A binder for this site on a bacterial type II toxin-antitoxin system RelE/ParE family toxin faced a mixed chemical problem. The surface offered an exposed strand edge and two helices, where nonpolar side chains lay among charged ones that are costly to take out of water.

Target sequence: MKLVIAEPAARDLAAIVDYVALDDPVAAERVFRGIVQAAERLTDFPALGHPGRHPETRELNLAGLPYLIVYQVGAGAVTILAVFHTSRDLVRALRDRMQKGS

Starting minibinder, 64 residues: QEYSSEERAEIFAEPLVKALSEKYGLVDPEEIIKKDPSARLLYRLAREEMEKAEKKGIDIELIQ

A model of the two together, with the target as the first chain:
């Protein structure tokens, strides 16, 4: 199964690394690797997360990291749509993301 | 078509590097990577994780 990372999700990941690295580059490495590894696991276990707040999406909360992966399961691919910090208003963050997509 | 780990890292870091290029008035992403520590870190991490994914047989695609 292919792992697809949408451009907005790549931007989320880049922004997260940039923000964390200001204080702790070692932590930024751990966060980046943790998110990518969790996304890779979804290619083997696409049902690992739970049904998402947005229709036709799923969400995976990372163990030990305060991040949420928003994704879709399609034929032969898992698509990562967003990566959000769990302190955010996730309902609003998803709404704002989907408005730009329309 | 196969991309090197470096090429895939550039694609993965492109959104951040593009924003920095516009901010600094530079057109060369490689120049931004040389000047910005966060861009360098992101580039290195992206290359490393793409290389690991390839060894695991995981096909990662970036869509713009």
């Amino acid at each position: 199964m292919k792992l697809v990372i949408a451009e907005p999700a790549a931007r989320d990941l880049a922004a997260i690394v940039d923000y964390v690295a200001l204080d702790d580059p070692v932590a930024a490495e751990r966060v980046f690797r943790g998110i990518v590894q969790a996304a890779e696991r979804l290619t083997d276990f696409p049902a690992l997360g739970h049904p998402g707040r947005h229709p036709e999406t799923r969400e995976l909360n990372l163990a030990g990291l305060p991040y949420l992966i928003v994704y879709q399961v399609g034929a032969g691919a898992v698509t990562i749509l967003a990566v959000f910090h769990t302190s955010r208003d996730l309902v609003r963050a998803l709404r704002d993301r989907m408005q730009k997509g329309s | 078509q196969e991309y090197s780990s470096e090429e895939r890292a550039e694609i993965f870091a492109e959104p951040l590097v593009k924003a920095l290029s516009e901010k600094y008035g530079l057109v060369d992403p490689e120049e931004i990577i040389k000047k910005d520590p966060s861009a360098r870190l992101l580039y290195r991490l992206a290359r490393e994780e793409m290389e690991k994914a390839e060894k695991k047989g995981i096909d990662i695609e970036l869509i713009q």

All structures and binding changes were computed rather than measured, and reflected a model's assessment of each interface. Below, mutated residues belong to the binder and their contact partners to the target.

## Variant 1

Tryptophan went in place of Pro15, which touched Arg11, and isoleucine in place of Ser38, which hydrogen-bonded to Asp18. Predicted binding under these mutations was improved. Trp15 lay against Ile5, Glu7 and Ala10, and Ile38 against Val17, Asp18, Ala21 and Leu22. Broader nonpolar burial probably helped, as might removing a helical proline. The variant became the working design.

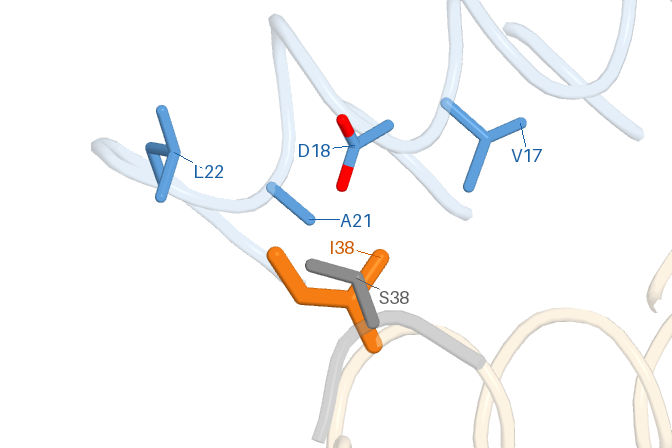
Isoleucine (orange) in place of Ser38 (gray), with target Val17, Asp18, Ala21 and Leu22 (blue). These views use one predicted model apiece and draw its polar contacts as dashes; a bond that most other predictions lack is treated as absent in the text.

## Variant 2

Here tryptophan in place of Ile38 and arginine in place of Glu61 were examined. Ile38 covered the patch around Ala21, while Glu61 formed a salt bridge with Lys2. Predicted binding was greatly diminished, and no reliable complex emerged. Crowding by the indole or repulsion from target Lys2 could have been responsible.

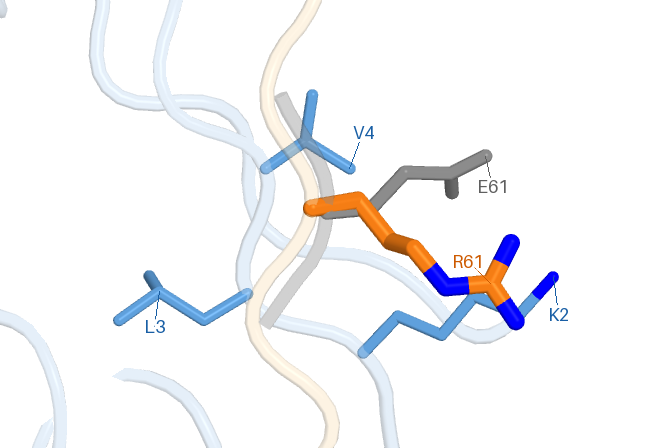
Arginine in place of Glu61, with target Lys2, Leu3 and Val4.

## Variant 3

Leucine went in place of Ala46, a third-helix residue that grazed Phe32. In this binder, the mutation sharply reduced predicted binding. Leucine gained no real hold on that ring, and the binder's Phe12 and Trp15 lost contacts, suggesting that the extra bulk displaced the first helix.

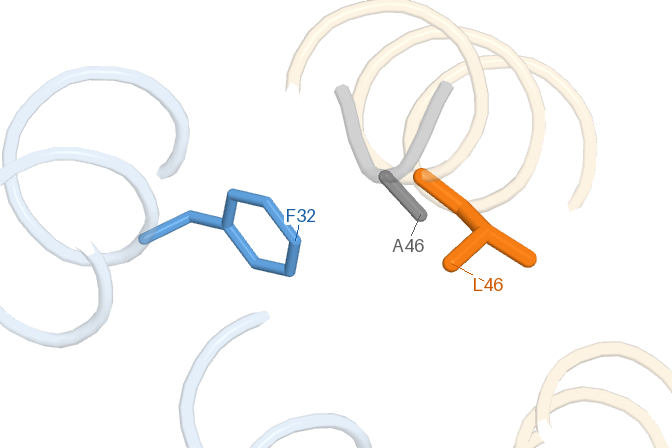
Leucine in place of Ala46, with target Phe32.

## Variant 4

Isoleucine stood in place of Leu20, which touched Ala14 and Asp18, and methionine in place of Ile60, which touched Leu3 and Ile5. The pair was predicted to be affinity-lowering. Met60 kept both partners, but Ile20 lost Ala14, perhaps because its branching shortened its reach.

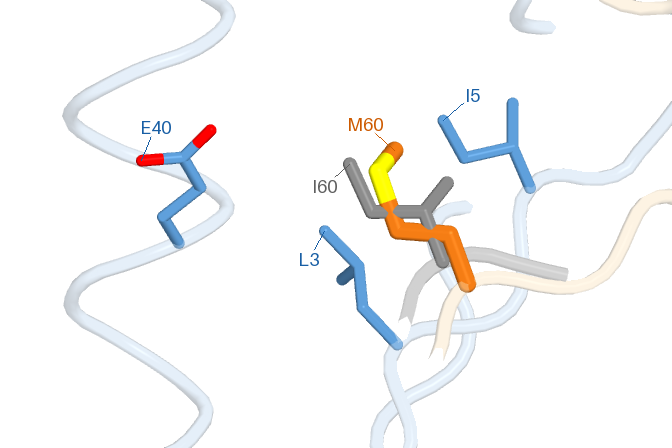
Methionine in place of Ile60, with target Leu3, Ile5 and Glu40.

## Variant 5

With glutamate in place of Leu20 and alanine in place of Ile60, the same helix and strand contacts were involved. This was a weaker predicted binder than the working design. Glu20 kept Ala14 but brought negative charge near Asp18, and Ala60 scarcely reached Leu3. Repulsion and lost packing were both plausible costs.

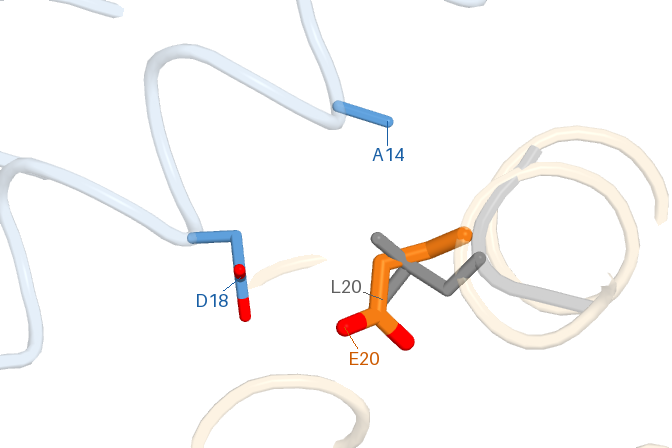
Glutamate in place of Leu20, with target Ala14 and Asp18.

## Variant 6

Glutamine went in place of Ala19, beside Arg11; lysine in place of Leu45, against Glu29 and Phe32; and leucine in place of Lys56, which paired with Glu40. The variant showed greatly reduced predicted binding and could not be placed reliably. Burying a charge and removing a salt bridge may both have contributed.

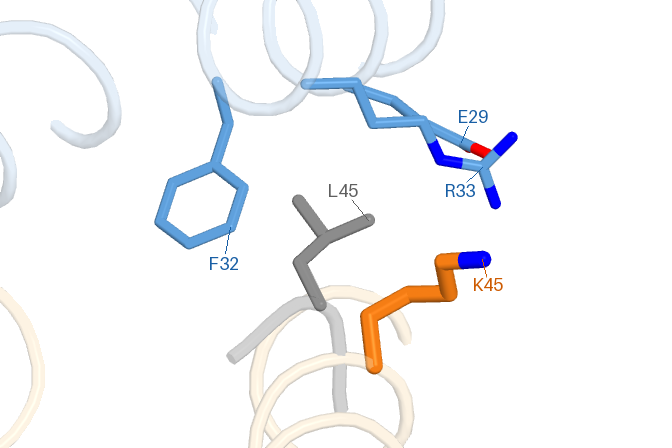
Lysine in place of Leu45, overlaid on the earlier pose, with target Glu29, Phe32 and Arg33.

## Variant 7

Tyrosine stood in place of Leu42, which nestled among Ala14, Val17 and Phe32, and threonine in place of Glu49, which touched Phe32 and Val36 and paired with Arg33. Predicted binding was severely impaired, leaving the arrangement uncertain. Tyrosine may have overfilled the space, and threonine could not supply the charge.

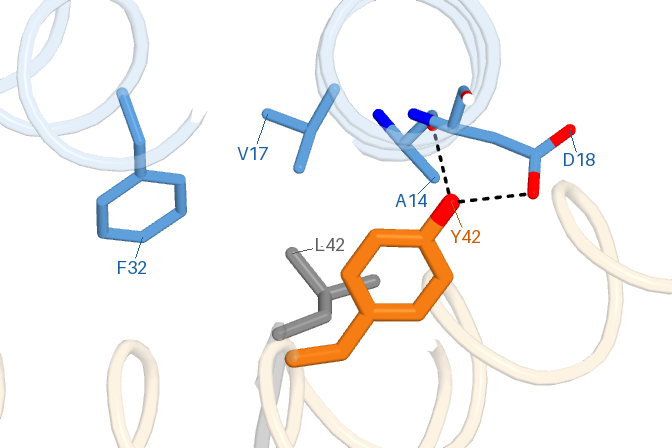
Tyrosine in place of Leu42, with target Ala14, Val17, Asp18 and Phe32.

## Variant 8

Aspartate in place of Glu49, the partner of Arg33, was examined alongside glutamine in place of Asp59, which touched Lys2 and bonded to the Leu3 backbone. Predicted binding was diminished. Gln59 preserved those contacts, while Asp49 kept the salt bridge but lost packing against Arg33 and Val36, suggesting that length mattered as well as charge.

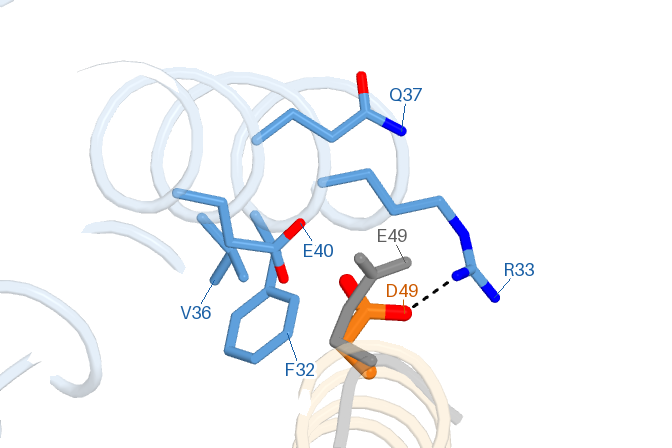
Aspartate in place of Glu49, with target Phe32, Arg33 and Val36.

## Variant 9

Isoleucine went in place of Leu62, a strand residue resting on Ile5. The mutation boosted predicted binding and was carried forward. Ile62 met Ala10 instead; that fit, or the preference of beta-branched residues for strands, may have explained the gain.

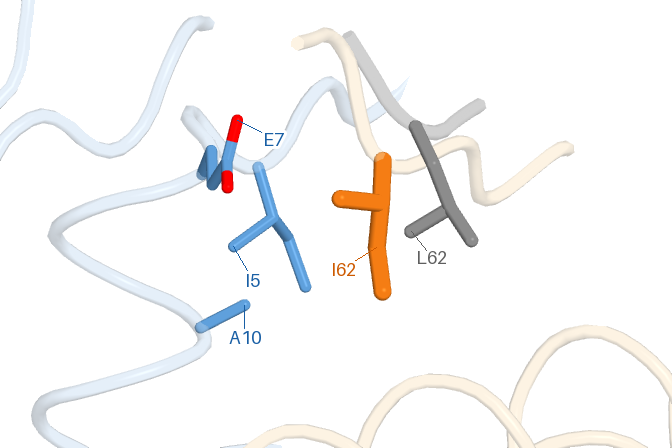
Isoleucine in place of Leu62, with target Ile5, Glu7 and Ala10.

## Variant 10

Tyrosine stood in place of Leu41, which touched Pro25; isoleucine in place of Leu45, against Glu29 and Phe32; and histidine in place of Ile62, beside Ala10. The combination was computed to be strongly affinity-lowering. No dependable structure resulted, though reshaping three aliphatic contacts plausibly spoiled the fit.

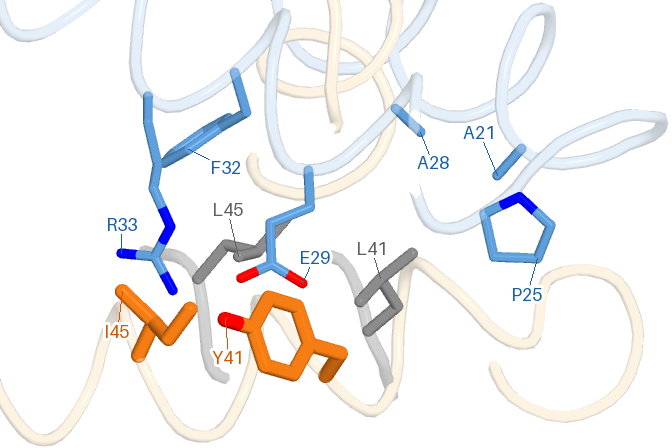
Isoleucine in place of Leu45 and tyrosine in place of Leu41, overlaid on the earlier pose, with target Pro25, Glu29 and Phe32.

## Variant 11

Leucine went in place of Ala19, which touched Arg11, with phenylalanine in place of Ile32 and asparagine in place of Met50, neither in steady target contact. This was a stronger predicted binder than the working design, and all three were kept. Leu19 spanned Glu7, Ala10 and Arg11, and the binder's Tyr24 gained a hydrogen bond to Asp18. Wider coverage probably helped, although the other two mutations, still without steady contacts, could have acted indirectly.

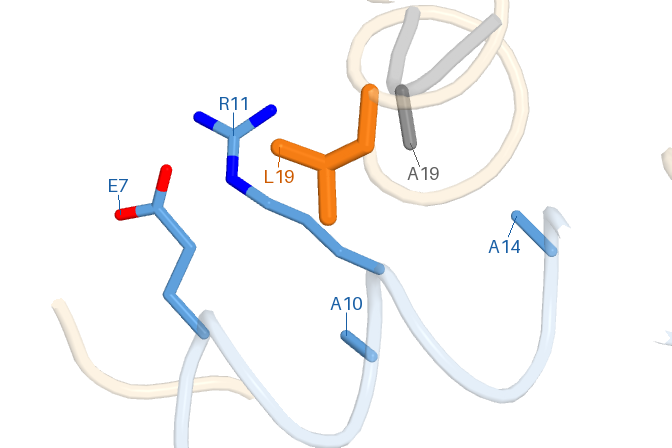
Leucine in place of Ala19, with target Glu7, Ala10 and Arg11.

## Variant 12

Asparagine stood in place of Leu19, over Glu7, Ala10 and Arg11, and lysine in place of Glu49, which paired with Arg33 and hydrogen-bonded to Gln37. The variant showed much weaker predicted binding, with no trustworthy geometry. Lost nonpolar coverage and repulsion from target Arg33 were likely causes.

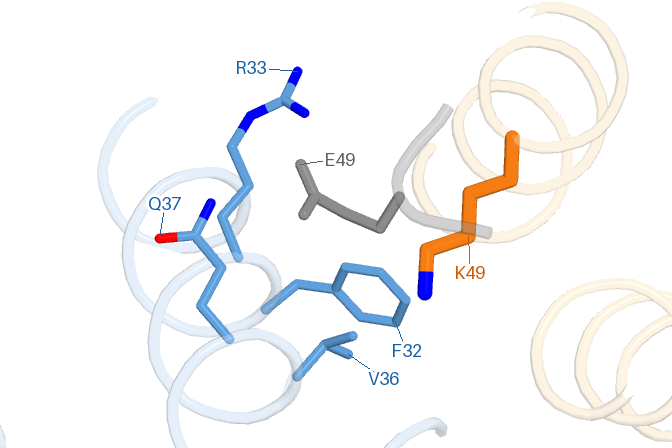
Lysine in place of Glu49, overlaid on the earlier pose, with target Phe32, Arg33, Val36 and Gln37.

## Variant 13

Tyrosine went in place of Leu45, against Glu29 and Phe32; lysine in place of Ile58, against Glu40; and phenylalanine in place of Ile60, against Leu3 and Ile5. Predicted binding was badly impaired, and the complex was poorly defined. The rings may have been too bulky for these aliphatic sites.

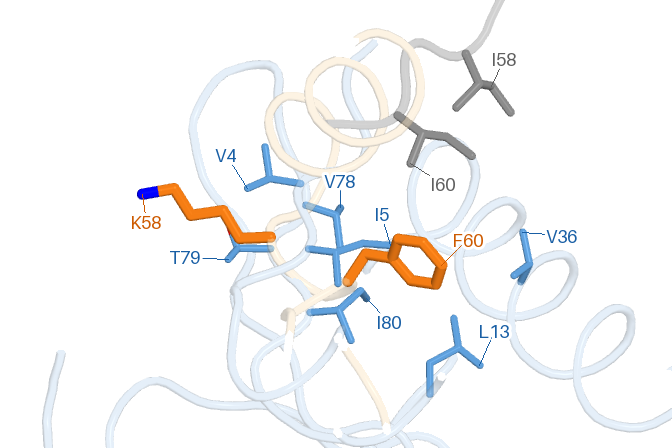
Phenylalanine in place of Ile60 and lysine in place of Ile58, overlaid on the earlier pose, with target Val4, Ile5, Leu13 and Val36.

## Variant 14

Here methionine in place of Glu14, which lacked a steady partner, was examined with leucine in place of Ile60, on Leu3 and Ile5. Predicted binding was enhanced, and both entered the working design. Neither position changed partners, so their contacts did not explain the gain, although the binder's Trp15 acquired a hydrogen bond to Glu7.

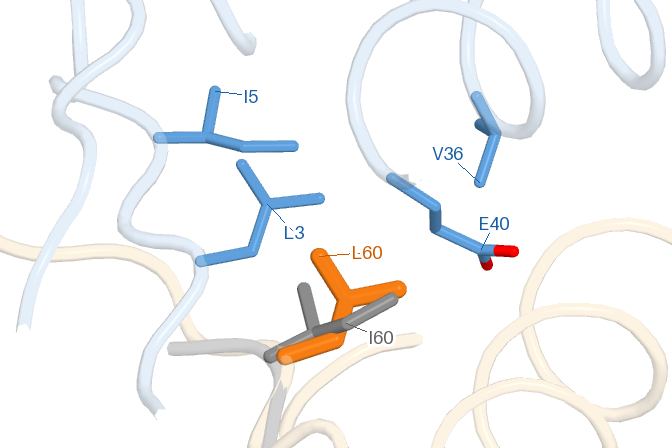
Leucine in place of Ile60, with target Leu3, Ile5, Val36 and Glu40.

## Variant 15

Leucine stood in place of Phe12, which touched Ile5, and arginine in place of Leu42, among Ala14, Val17 and Phe32. Together they greatly reduced predicted binding and left no credible placement. A charged group on that nonpolar patch was probably costly.

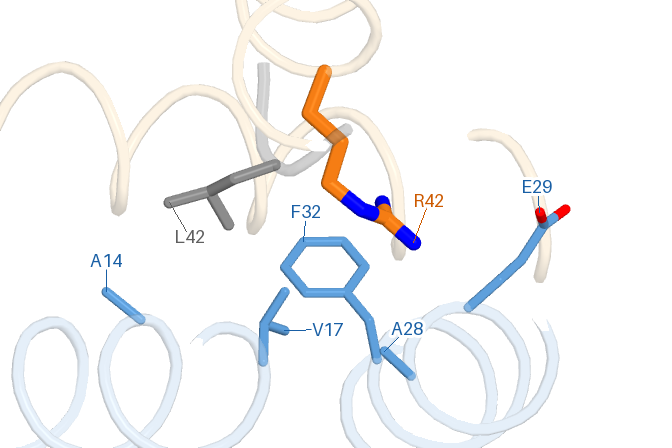
Arginine in place of Leu42, overlaid on the earlier pose, with target Ala14, Val17 and Phe32.

## Variant 16

Isoleucine went in place of Leu16, which bridged Ala10 and Phe32; phenylalanine in place of Leu42, on Ala14, Val17 and Phe32; and tyrosine in place of Leu60, on Leu3 and Ile5. The set was modelled as strongly affinity-lowering. Ile16 lost steady contact, and Phe42 exchanged Ala14 and Phe32 for Ala28. Lost packing on target Phe32 may have outweighed a new hydrogen bond from Tyr60 to Glu40.

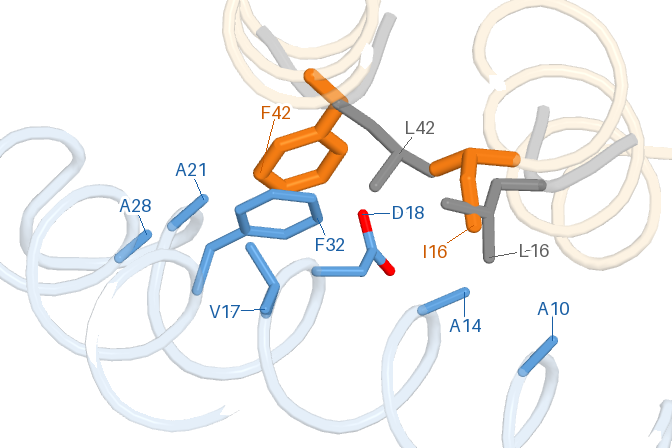
Phenylalanine in place of Leu42 and isoleucine in place of Leu16, with target Ala10, Val17, Ala28 and Phe32.

## Variant 17

Tryptophan stood in place of Leu16, on Ala10 and Phe32; tyrosine in place of Ile38, on Asp18 and Ala21; and arginine in place of Ala53, which skimmed Glu40. This was a far weaker predicted binder than the working design, with no settled orientation. All three side chains grew, making crowding a reasonable inference.

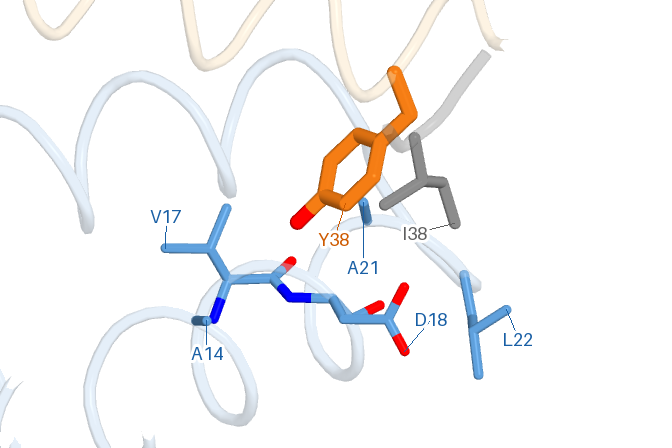
Tyrosine in place of Ile38, with target Val17, Asp18, Ala21 and Leu22.

## Variant 18

Lysine went in place of Glu22, which formed a salt bridge with Arg11, and methionine in place of Ile62, on Ala10. The variant showed sharply reduced predicted binding. Lys22 had no steady partner and Met62 only brushed Ile5, so either lost interaction could have mattered.

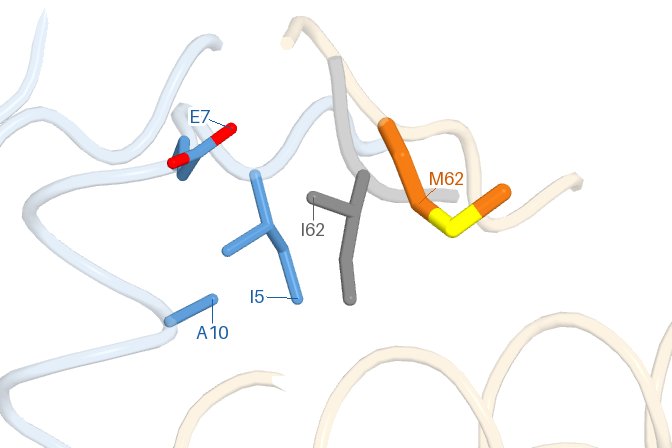
Methionine in place of Ile62, with target Ile5, Glu7 and Ala10.

## Variant 19

Phenylalanine stood in place of Glu22, the partner of Arg11, and valine in place of Ala46, at the edge of Phe32. Predicted binding was greatly impaired. Phe22 made no lasting contact, and Val46 settled against target Phe32 while the binder's Leu16 lost it. The broken salt bridge and competition for space were possible causes.

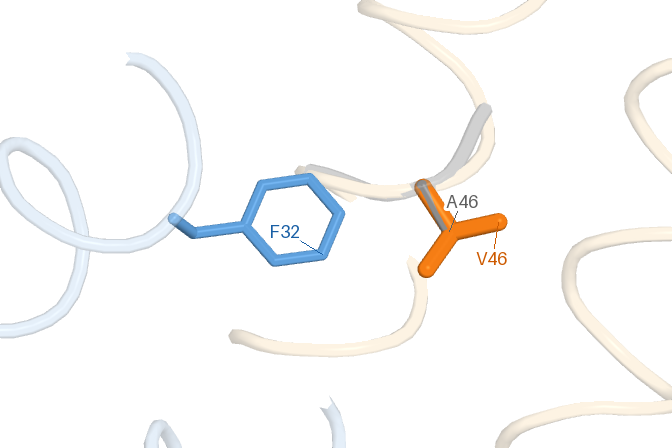
Valine in place of Ala46, with target Phe32.

## The final design

Variant 14 was the best overall, with far better predicted binding than the start. It combined the mutations of variants 1, 9, 11 and 14.

Final sequence: QEYSSEERAEIFAMWLVKLLSEKYGLVDPEEFIKKDPIARLLYRLAREENEKAEKKGIDLEIIQ

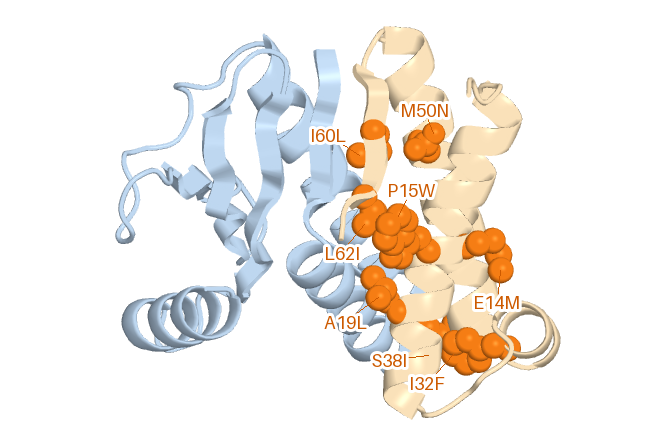
The final complex, with the target pale blue, the binder pale orange and side chains differing from the start as orange spheres.

The predictions favored a binder strand whose residues 59, 61 and 63 paired with the target's backbone, with Leu60 and Ile62 providing nonpolar packing. On the binder's helices, they favored Trp15 near target Glu7, aliphatic Leu19, Leu20 and Ile38 along the target's first helix, and Leu16, Leu42 and Leu45 around target Phe32, with a small Ala46 alongside. Complementary charges bordered this core: binder Glu22, Glu49, Lys56 and Glu61 met target Arg11, Arg33, Glu40 and Lys2, respectively.

Most mutations came in groups, so individual preferences remained tentative. The predictions nevertheless favored keeping those salt bridges and avoiding extra bulk at binder position 46, charges at 20, 42 and 45, and aromatic rings at 16, 38, 42, 45 and 60.